An antibody Fv against a carboxypeptidase regulatory-like domain

The starting design was an antibody Fv placed against a carboxypeptidase regulatory-like domain-containing protein from Pseudomonadota. All structures and binding effects described here were computed, and none was measured.

Target sequence: MTISGVVEDAAGRPAPYARVFFVSAPAAMPDTALLTGEDGSFTLSVPVAGNYQIGINADGHPPLTAHAVAGAGQGAPLRLKLAPQ

Starting design: VH: QVQLQESGPGLVKPSETLSLTCTVSGGSISDQFWSWIRQPPGKGLEWIGYIVDEEDTYYNPSLKSRVTISVDTAKNQFSLNLNSVTAADTAVYYCARHHEDELDGNPIPVGLDVWGQGTPVTVSS VL: DIVMTQSPLSLPVTPGEPASMSCRSSQSVLLDAGDSFLDWYLQKPGQSPQLLIYLGSKRFSGVSDRFSGSGSGTNFTLKISRVEAEDVGVYYCMQTHKLPNTFGPGTKVDIK

Predicted structure:
Amino acid sequence: MTISGVVEDAAGRPAPYARVFFVSAPAAMPDTALLTGEDGSFTLSVPVAGNYQIGINADGHPPLTAHAVAGAGQGAPLRLKLAPQ
Amino acid sequence: QVQLQESGPGLVKPSETLSLTCTVSGGSISDQFWSWIRQPPGKGLEWIGYIVDEEDTYYNPSLKSRVTISVDTAKNQFSLNLNSVTAADTAVYYCARHHEDELDGNPIPVGLDVWGQGTPVTVSS
Amino acid sequence: DIVMTQSPLSLPVTPGEPASMSCRSSQSVLLDAGDSFLDWYLQKPGQSPQLLIYLGSKRFSGVSDRFSGSGSGTNFTLKISRVEAEDVGVYYCMQTHKLPNTFGPGTKVDIK
Repeated sequence: MTISGVVEDAAGRPAPYARVFFVSAPAAMPDTALLTGEDGSFTLSVPVAGNYQIGINADGHPPLTAHAVAGAGQGAPLRLKLAPQ
Repeated sequence: QVQLQESGPGLVKPSETLSLTCTVSGGSISDQFWSWIRQPPGKGLEWIGYIVDEEDTYYNPSLKSRVTISVDTAKNQFSLNLNSVTAADTAVYYCARHHEDELDGNPIPVGLDVWGQGTPVTVSS
Repeated sequence: DIVMTQSPLSLPVTPGEPASMSCRSSQSVLLDAGDSFLDWYLQKPGQSPQLLIYLGSKRFSGVSDRFSGSGSGTNFTLKISRVEAEDVGVYYCMQTHKLPNTFGPGTKVDIK
């Protein structure tokens, strides 16, 4: 099962190569961050259903956190907007 | 103010399907997490599952093969079907709404803030 | 599944005095340093459960400030600063970190 989404800057443009990582998870997760693609997209594989919190760090922006629910079905991808500097 | 009312038959025969409906008034069913919970006589609470956005469901694995939760947006209702019931399914059944924490604009179900009054269901021959 | 336990299972109380009860989870339900995926509910006799506390310590709207929740991770406490007669019922904790959501067995609060 997955948590997916798109990271955008304050102007609505894609935020490529932002670091996405787990802050809270209902199971042990790797410490390594995933990078968003050129379109700002990311996909995280998760082992269990539950409530997650992910962190997003992009150079030149304050840190962002987002809550995500991973369930049996595919939910809508997250749309995450970085705060301006 | 949102109010919830369960409805359905109070007596169901073994091996048949239990069907309950929760009617939502004072608010929209859309864009909310809705749950079913049950309580056997003299016992604690068991979470059955939830639905959001008419299609996204999660069912307790203890009941997964027997449970279906669905939404009828036109009637502002959501429903529970539990197949192949036995005496172990005798309980009071509650519908409830999730309180949503809107941190970072993404709703997350963090508590059950509105409950129906509960409807007793007995499974008996 | 995350197993929730509560103690005591039965708690006799005297009106006007403080009361305290605990809830433990079989694994961490921590969200962050201040919050955890843990709710508290009261079910008064003959009534549906009602939400008291969510995210470990956040008091739900309209709930008396006599109720407070504390703890994080795996160990949680609900306190009533001054017990009133209408506080009688069964108190349940519930975790929402890992699906399925799971309730504790309850602490039954009665007037002594």

Heavy- and light-chain residues carry the prefixes H: and L:, target residues carry none, and numbering is sequential along each chain.

In the starting model, CDR-H3 lay along a target strand, with H:D104 at T65 and A66, H:L103 and H:I108 against H67, and H:P109 on V69. CDR-L3 hydrogen-bonded to A25, A49 and N51, while CDR-L1 reached S24, P26, N51 and Q53. From CDR-H2, H:Y58 rested on A49 and G71.

As for L:L31I, L:A33D and L:T96G, the binder ended up with weaker predicted binding than the starting design. L:I31 lay against H67 instead of Q53, and H:I108 lost its packing on N51. L:G96 kept the backbone hydrogen bond to N51, which needs no side chain, and position L:33 had no steady contact before or after. The mutations were discarded.

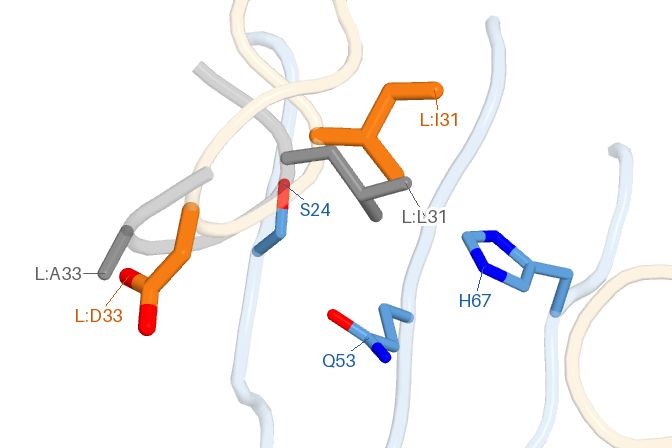
L:L31I and L:A33D beside S24, Q53 and H67, with old side chains in gray, new ones in orange and target residues in blue. Here and below, any dashes link polar atoms that lie close in one sampled model; the text follows the consensus of the predictions, so the two can differ.

The H:E54D and H:P109I variant was set against the starting design, and its predicted binding was superior. Neither residue at H:54 made steady contact. H:I109 packed on V69 as the proline had, and added a backbone hydrogen bond to N51, plausibly because isoleucine has the amide hydrogen that proline lacks.

The pose also shifted. H:F33 settled onto A49, G50 and A72, while contacts of H:Y58 with A49, H:I108 with N51 and L:Q27 with P26 were lost. Both mutations were carried forward in what became the best design so far.

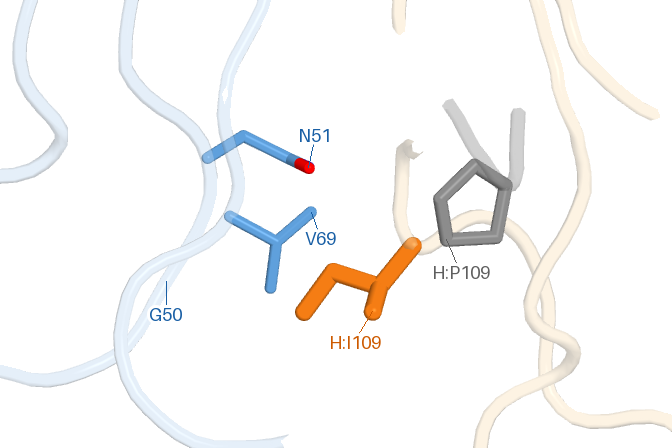
H:P109I beside G50, N51 and V69.

Introducing H:D31L and H:I108V left predicted binding about level. H:L31 packed on G73, where the aspartate had only grazed the loop, and the smaller H:V108 still reached H67. With no net gain, neither was kept.

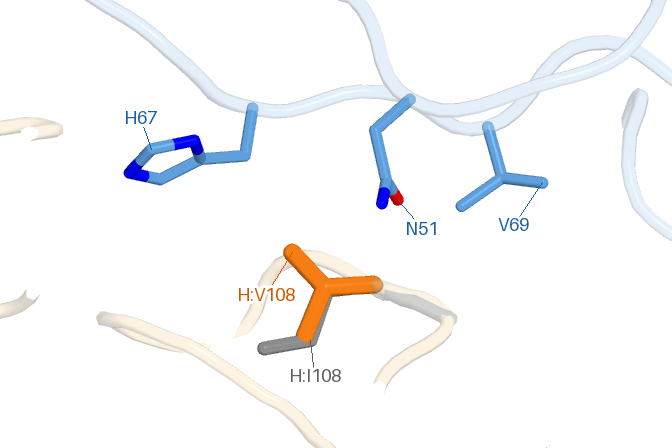
H:I108V beside N51, H67 and V69.

H:F33S with L:F37V was expected to weaken the complex greatly, and no reliable pose emerged. In CDR-H1, H:F33 had covered A49, G50, V69 and A72, while in CDR-L1, L:F37 had leaned on N51. Small residues leave an exposed surface that a flat ring can cover well, so removing both rings probably cost much of the packing.

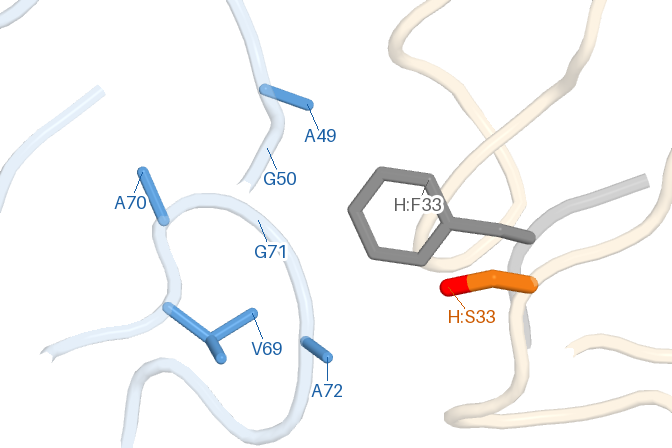
H:F33S beside A49, G50 and V69 to A72.

With H:F33I, H:V52I and H:I109M, the binder ended up far worse in predicted binding, and could not be placed with confidence. The original residues had held the patch around G50, along with G71, N51 and V69. All the replacements were hydrophobic, which suggested that shape mattered as well as nonpolar character.

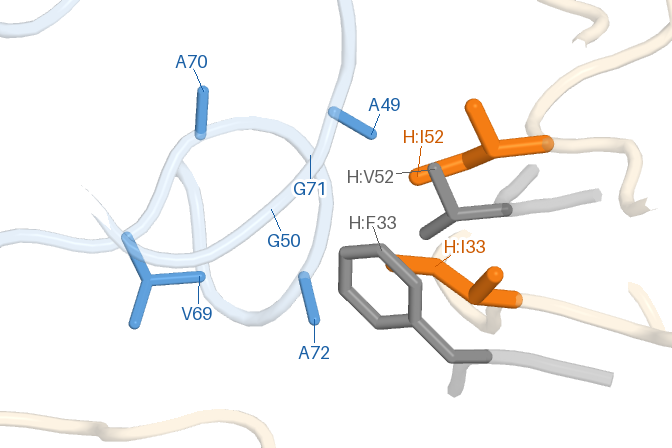
H:F33I and H:V52I beside A49, G50 and V69 to A72.

Set against the best design so far, the H:V52L and H:D53S variant was computed to be inferior. H:L52 still packed on G71, but H:S53 lost the aspartate's faint contact there, and H:I108 came off H67. A bulkier residue against glycine may have nudged the binder, though the serine could equally have been responsible.

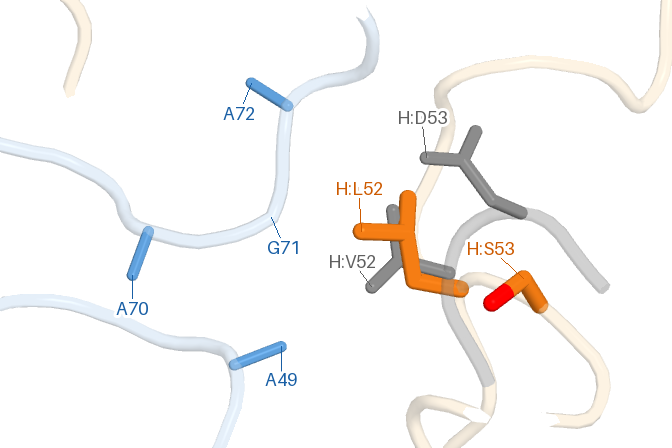
H:V52L and H:D53S beside A49, A70, G71 and A72.

Introducing H:Y50V, H:P107M and L:F37Q gave looser modelled binding. Valine had no hydroxyl to replace the hydrogen bond from H:Y50 to the A49 backbone, and L:Q37 only brushed N51. H:M107 preserved the proline's packing on V69, but H:I108 lost H67. The missing aromatic contacts offered a likely explanation.

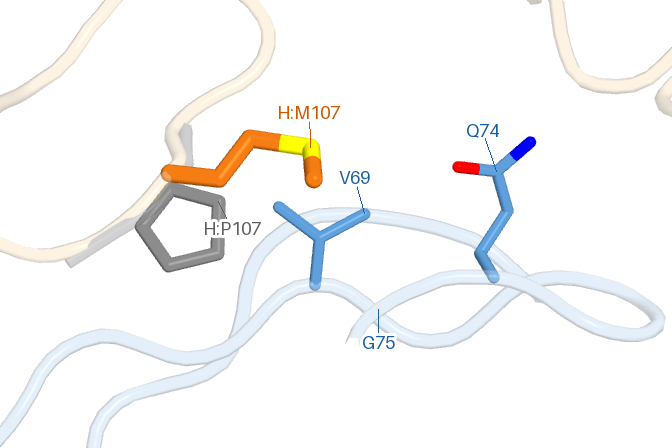
H:P107M beside V69, Q74 and G75.

H:F33L, H:I109D and L:F37Y were expected to weaken the complex severely. The binder took a different pose, in which L:Y37 still met N51 but neither H:L33 nor H:D109 held the target. Aspartate is a poor partner for the nonpolar V69, although its effect could not be separated from the others.

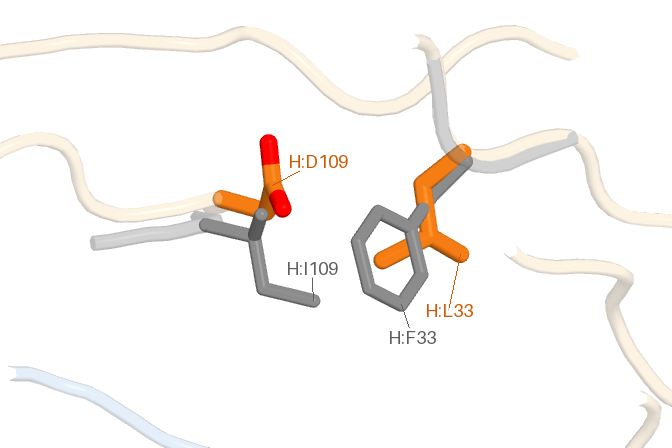
H:F33L and H:I109D, with the old binder laid onto the new pose and no target residue near enough to draw.

As for H:I109L and L:K98V, the binder was predicted to bind about as well as before. H:L109 kept the backbone bond to N51 but left V69. L:V98 lost the lysine's hydrogen bond to the A25 backbone and most of its contact with P26, and L:L31 left H67. New backbone hydrogen bonds from H:L103 and H:N106 to H67, and packing of H:N106 on L78, may have compensated. The variant was not adopted.

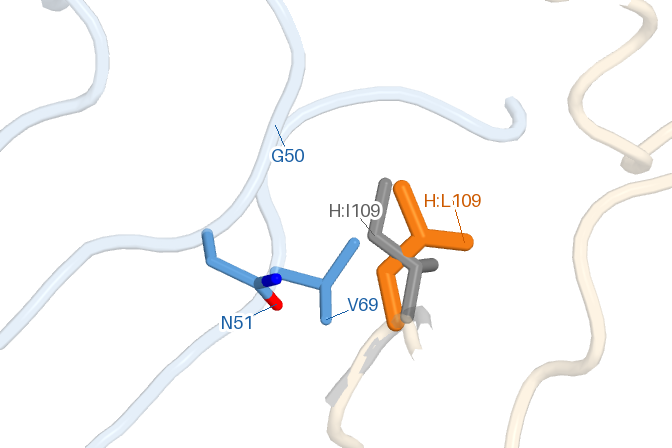
H:I109L beside G50, N51 and V69.

The H:Y50L and H:I109V variant proved far inferior to the best design so far in predicted binding. H:V109 retained both the N51 bond and the V69 packing, whereas H:L50 lost the bond to A49 and H:I108 slipped off H67. This echoed the earlier replacement of H:Y50 and pointed to the tyrosine, without isolating it.

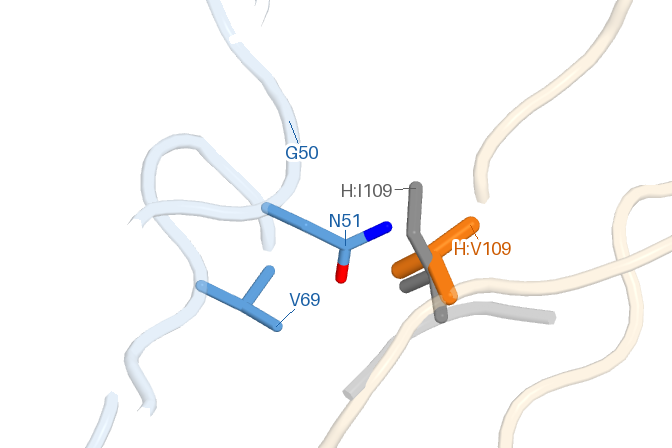
H:I109V beside G50, N51 and V69.

Introducing H:V52T and L:L99R made predicted binding much looser, with no dependable pose. H:V52 had rested on G71, and L:L99 had packed on P26 and V48 while sharing a backbone hydrogen bond with P26. Both mutations put polar groups at nonpolar contacts, where shedding water would probably have gone unrewarded.

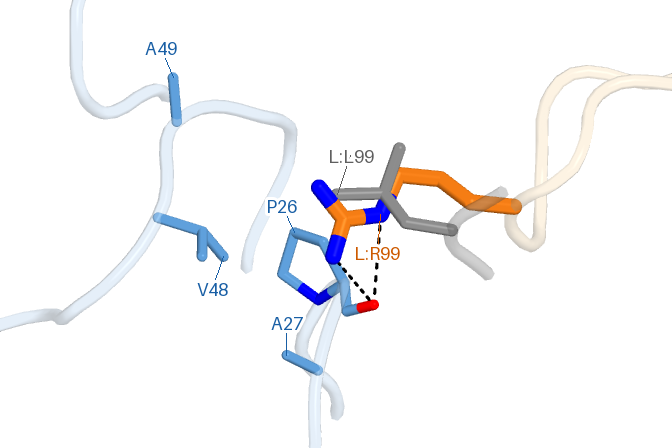
L:L99R beside P26, A27, V48 and A49.

L:L31V with L:L99F was expected to leave the complex about as stable. L:F99 reproduced the leucine's contacts with P26 and V48, suggesting room for a larger hydrophobic group. L:V31 only skimmed Q53 and H67, while L:D32 gained a hydrogen bond to H67 and H:Y50 packed on A49. Neither mutation was retained.

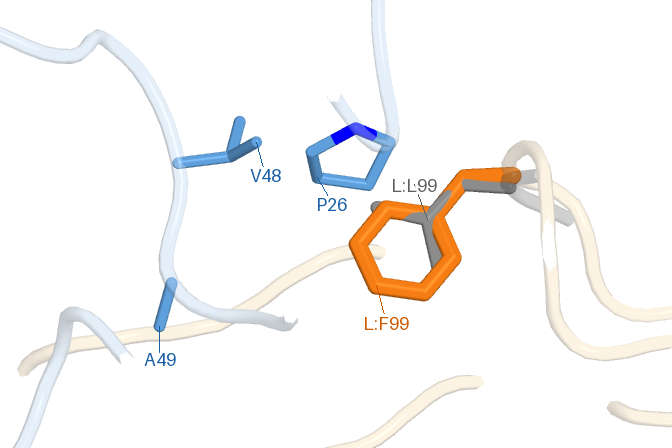
L:L99F beside P26, V48 and A49.

With H:L103N, H:N106Q and L:L99V, the binder ended up binding worse in the prediction. H:Q106 stayed on H67, but H:N103 largely withdrew from it. L:V99 kept its hold on P26 yet no longer met V48, apparently being too short to span the two as leucine and phenylalanine had.

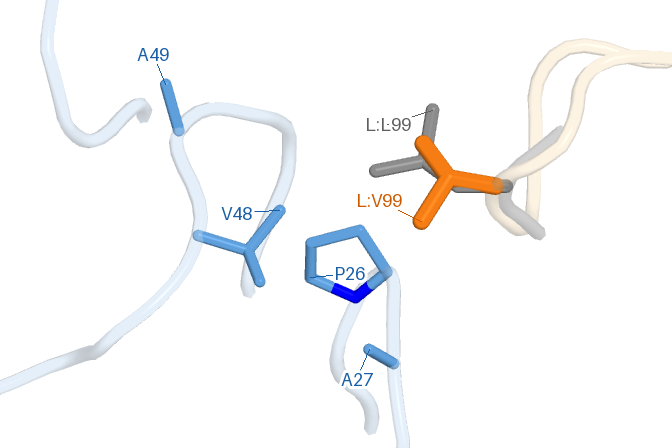
L:L99V beside P26, A27, V48 and A49.

The H:D31T, H:E100M and H:L103S variant was indistinguishable from the best design so far in computed binding. H:T31 packed on A72, and H:M100 remained marginal near V69 and A72. H:S103 gave up H67 altogether, so the leucine's contact seemed dispensable, or at least easily offset. These mutations were also set aside.

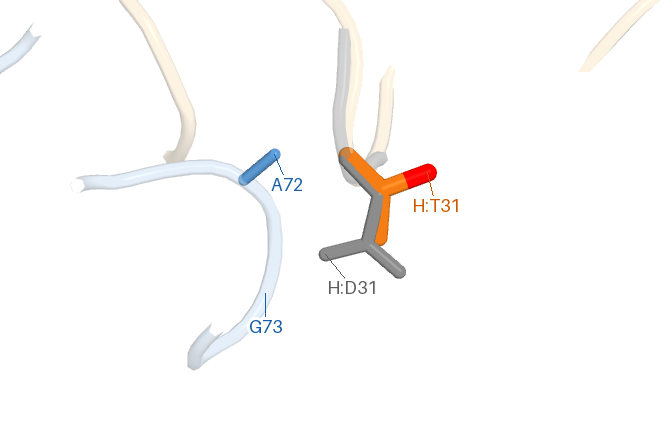
H:D31T beside A72 and G73.

Introducing H:Q32L, H:F33W and H:Y58R gave far looser predicted binding and no trustworthy pose. H:Q32 had made no steady contact, but H:F33 had covered the patch around G50 and H:Y58 had packed on V48. Tryptophan may have been too large for the phenylalanine's place, and arginine may have suited V48 poorly.

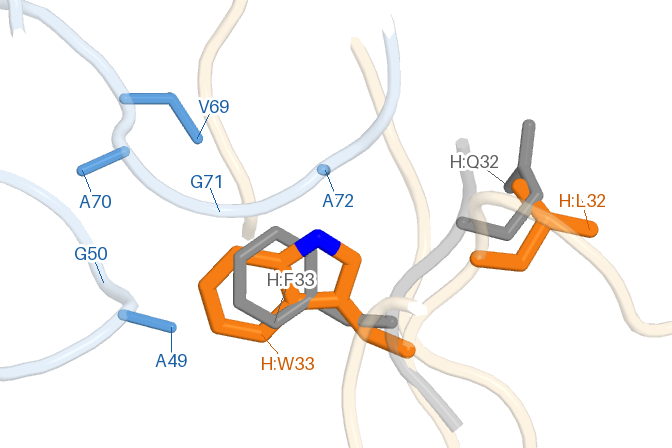
H:F33W and H:Q32L beside A49, G50 and V69 to A72.

H:H99G, L:L31I and L:T96G were expected to strengthen the complex. Position H:99 had no steady contact before or after, and L:G96 grazed N51 as the threonine had. L:I31 touched Q53 and H67 only lightly, where the leucine had packed on H67. L:D32 gained a hydrogen bond to H67, and H:F33 lost A72.

These contacts explained little, since the L:D32 bond had also appeared in a variant with no gain. The glycines may have let the loops settle differently. Both light-chain mutations had earlier belonged to a variant with weaker predicted binding, so their companions or the shifted pose probably mattered. All three were carried forward.

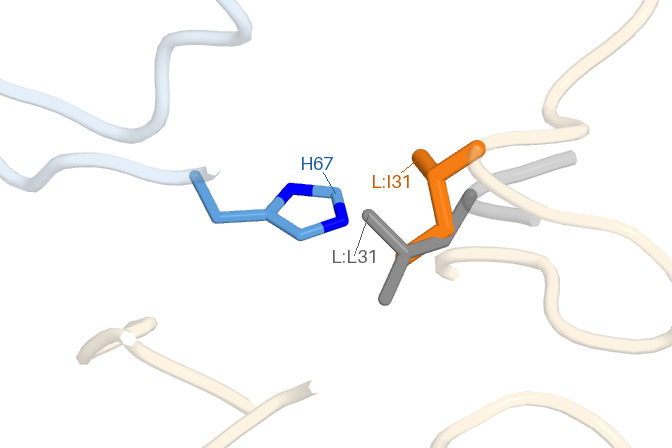
L:L31I beside H67.

That variant was the best overall, combining H:E54D, H:H99G, H:P109I, L:L31I and L:T96G. It had a confidently modelled interface and was predicted to bind far better than the starting design.

Final design: VH: QVQLQESGPGLVKPSETLSLTCTVSGGSISDQFWSWIRQPPGKGLEWIGYIVDDEDTYYNPSLKSRVTISVDTAKNQFSLNLNSVTAADTAVYYCARHGEDELDGNPIIVGLDVWGQGTPVTVSS VL: DIVMTQSPLSLPVTPGEPASMSCRSSQSVLIDAGDSFLDWYLQKPGQSPQLLIYLGSKRFSGVSDRFSGSGSGTNFTLKISRVEAEDVGVYYCMQGHKLPNTFGPGTKVDIK

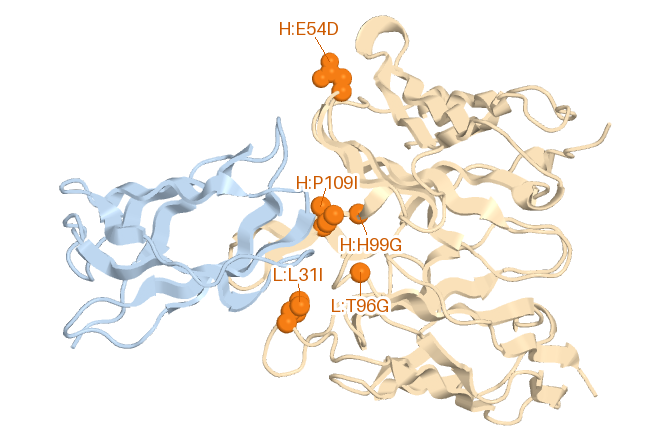
The final complex, with the target in pale blue, the binder in pale orange and side chains that differ from the start as orange spheres.

Because mutations always came in groups, preferences at single positions remained inferences. The predictions favored phenylalanine at H:33 over A49, G50 and V69, tyrosine at H:50 bonding to the A49 backbone, valine at H:52 near G71, and phenylalanine at L:37 against N51. At H:109 they favored isoleucine, with leucine tolerated: a nonpolar residue near V69 whose backbone could bond to N51. At L:99 they favored leucine or phenylalanine, large enough to bridge P26 and V48.

Around this core, the final model placed H:L103, H:N106 and H:I108 on H67, with L:D32 hydrogen-bonded to it. H:D31, H:D53 and H:D56 met the loop from A72 to Q74, H:Y58 covered V48, and L:K98 held A25 and P26. Positions H:31, H:103, H:108 and L:98 tolerated some change. The predictions argued against replacing the core aromatic residues, shortening L:99, or putting charged side chains against P26, V48 and V69.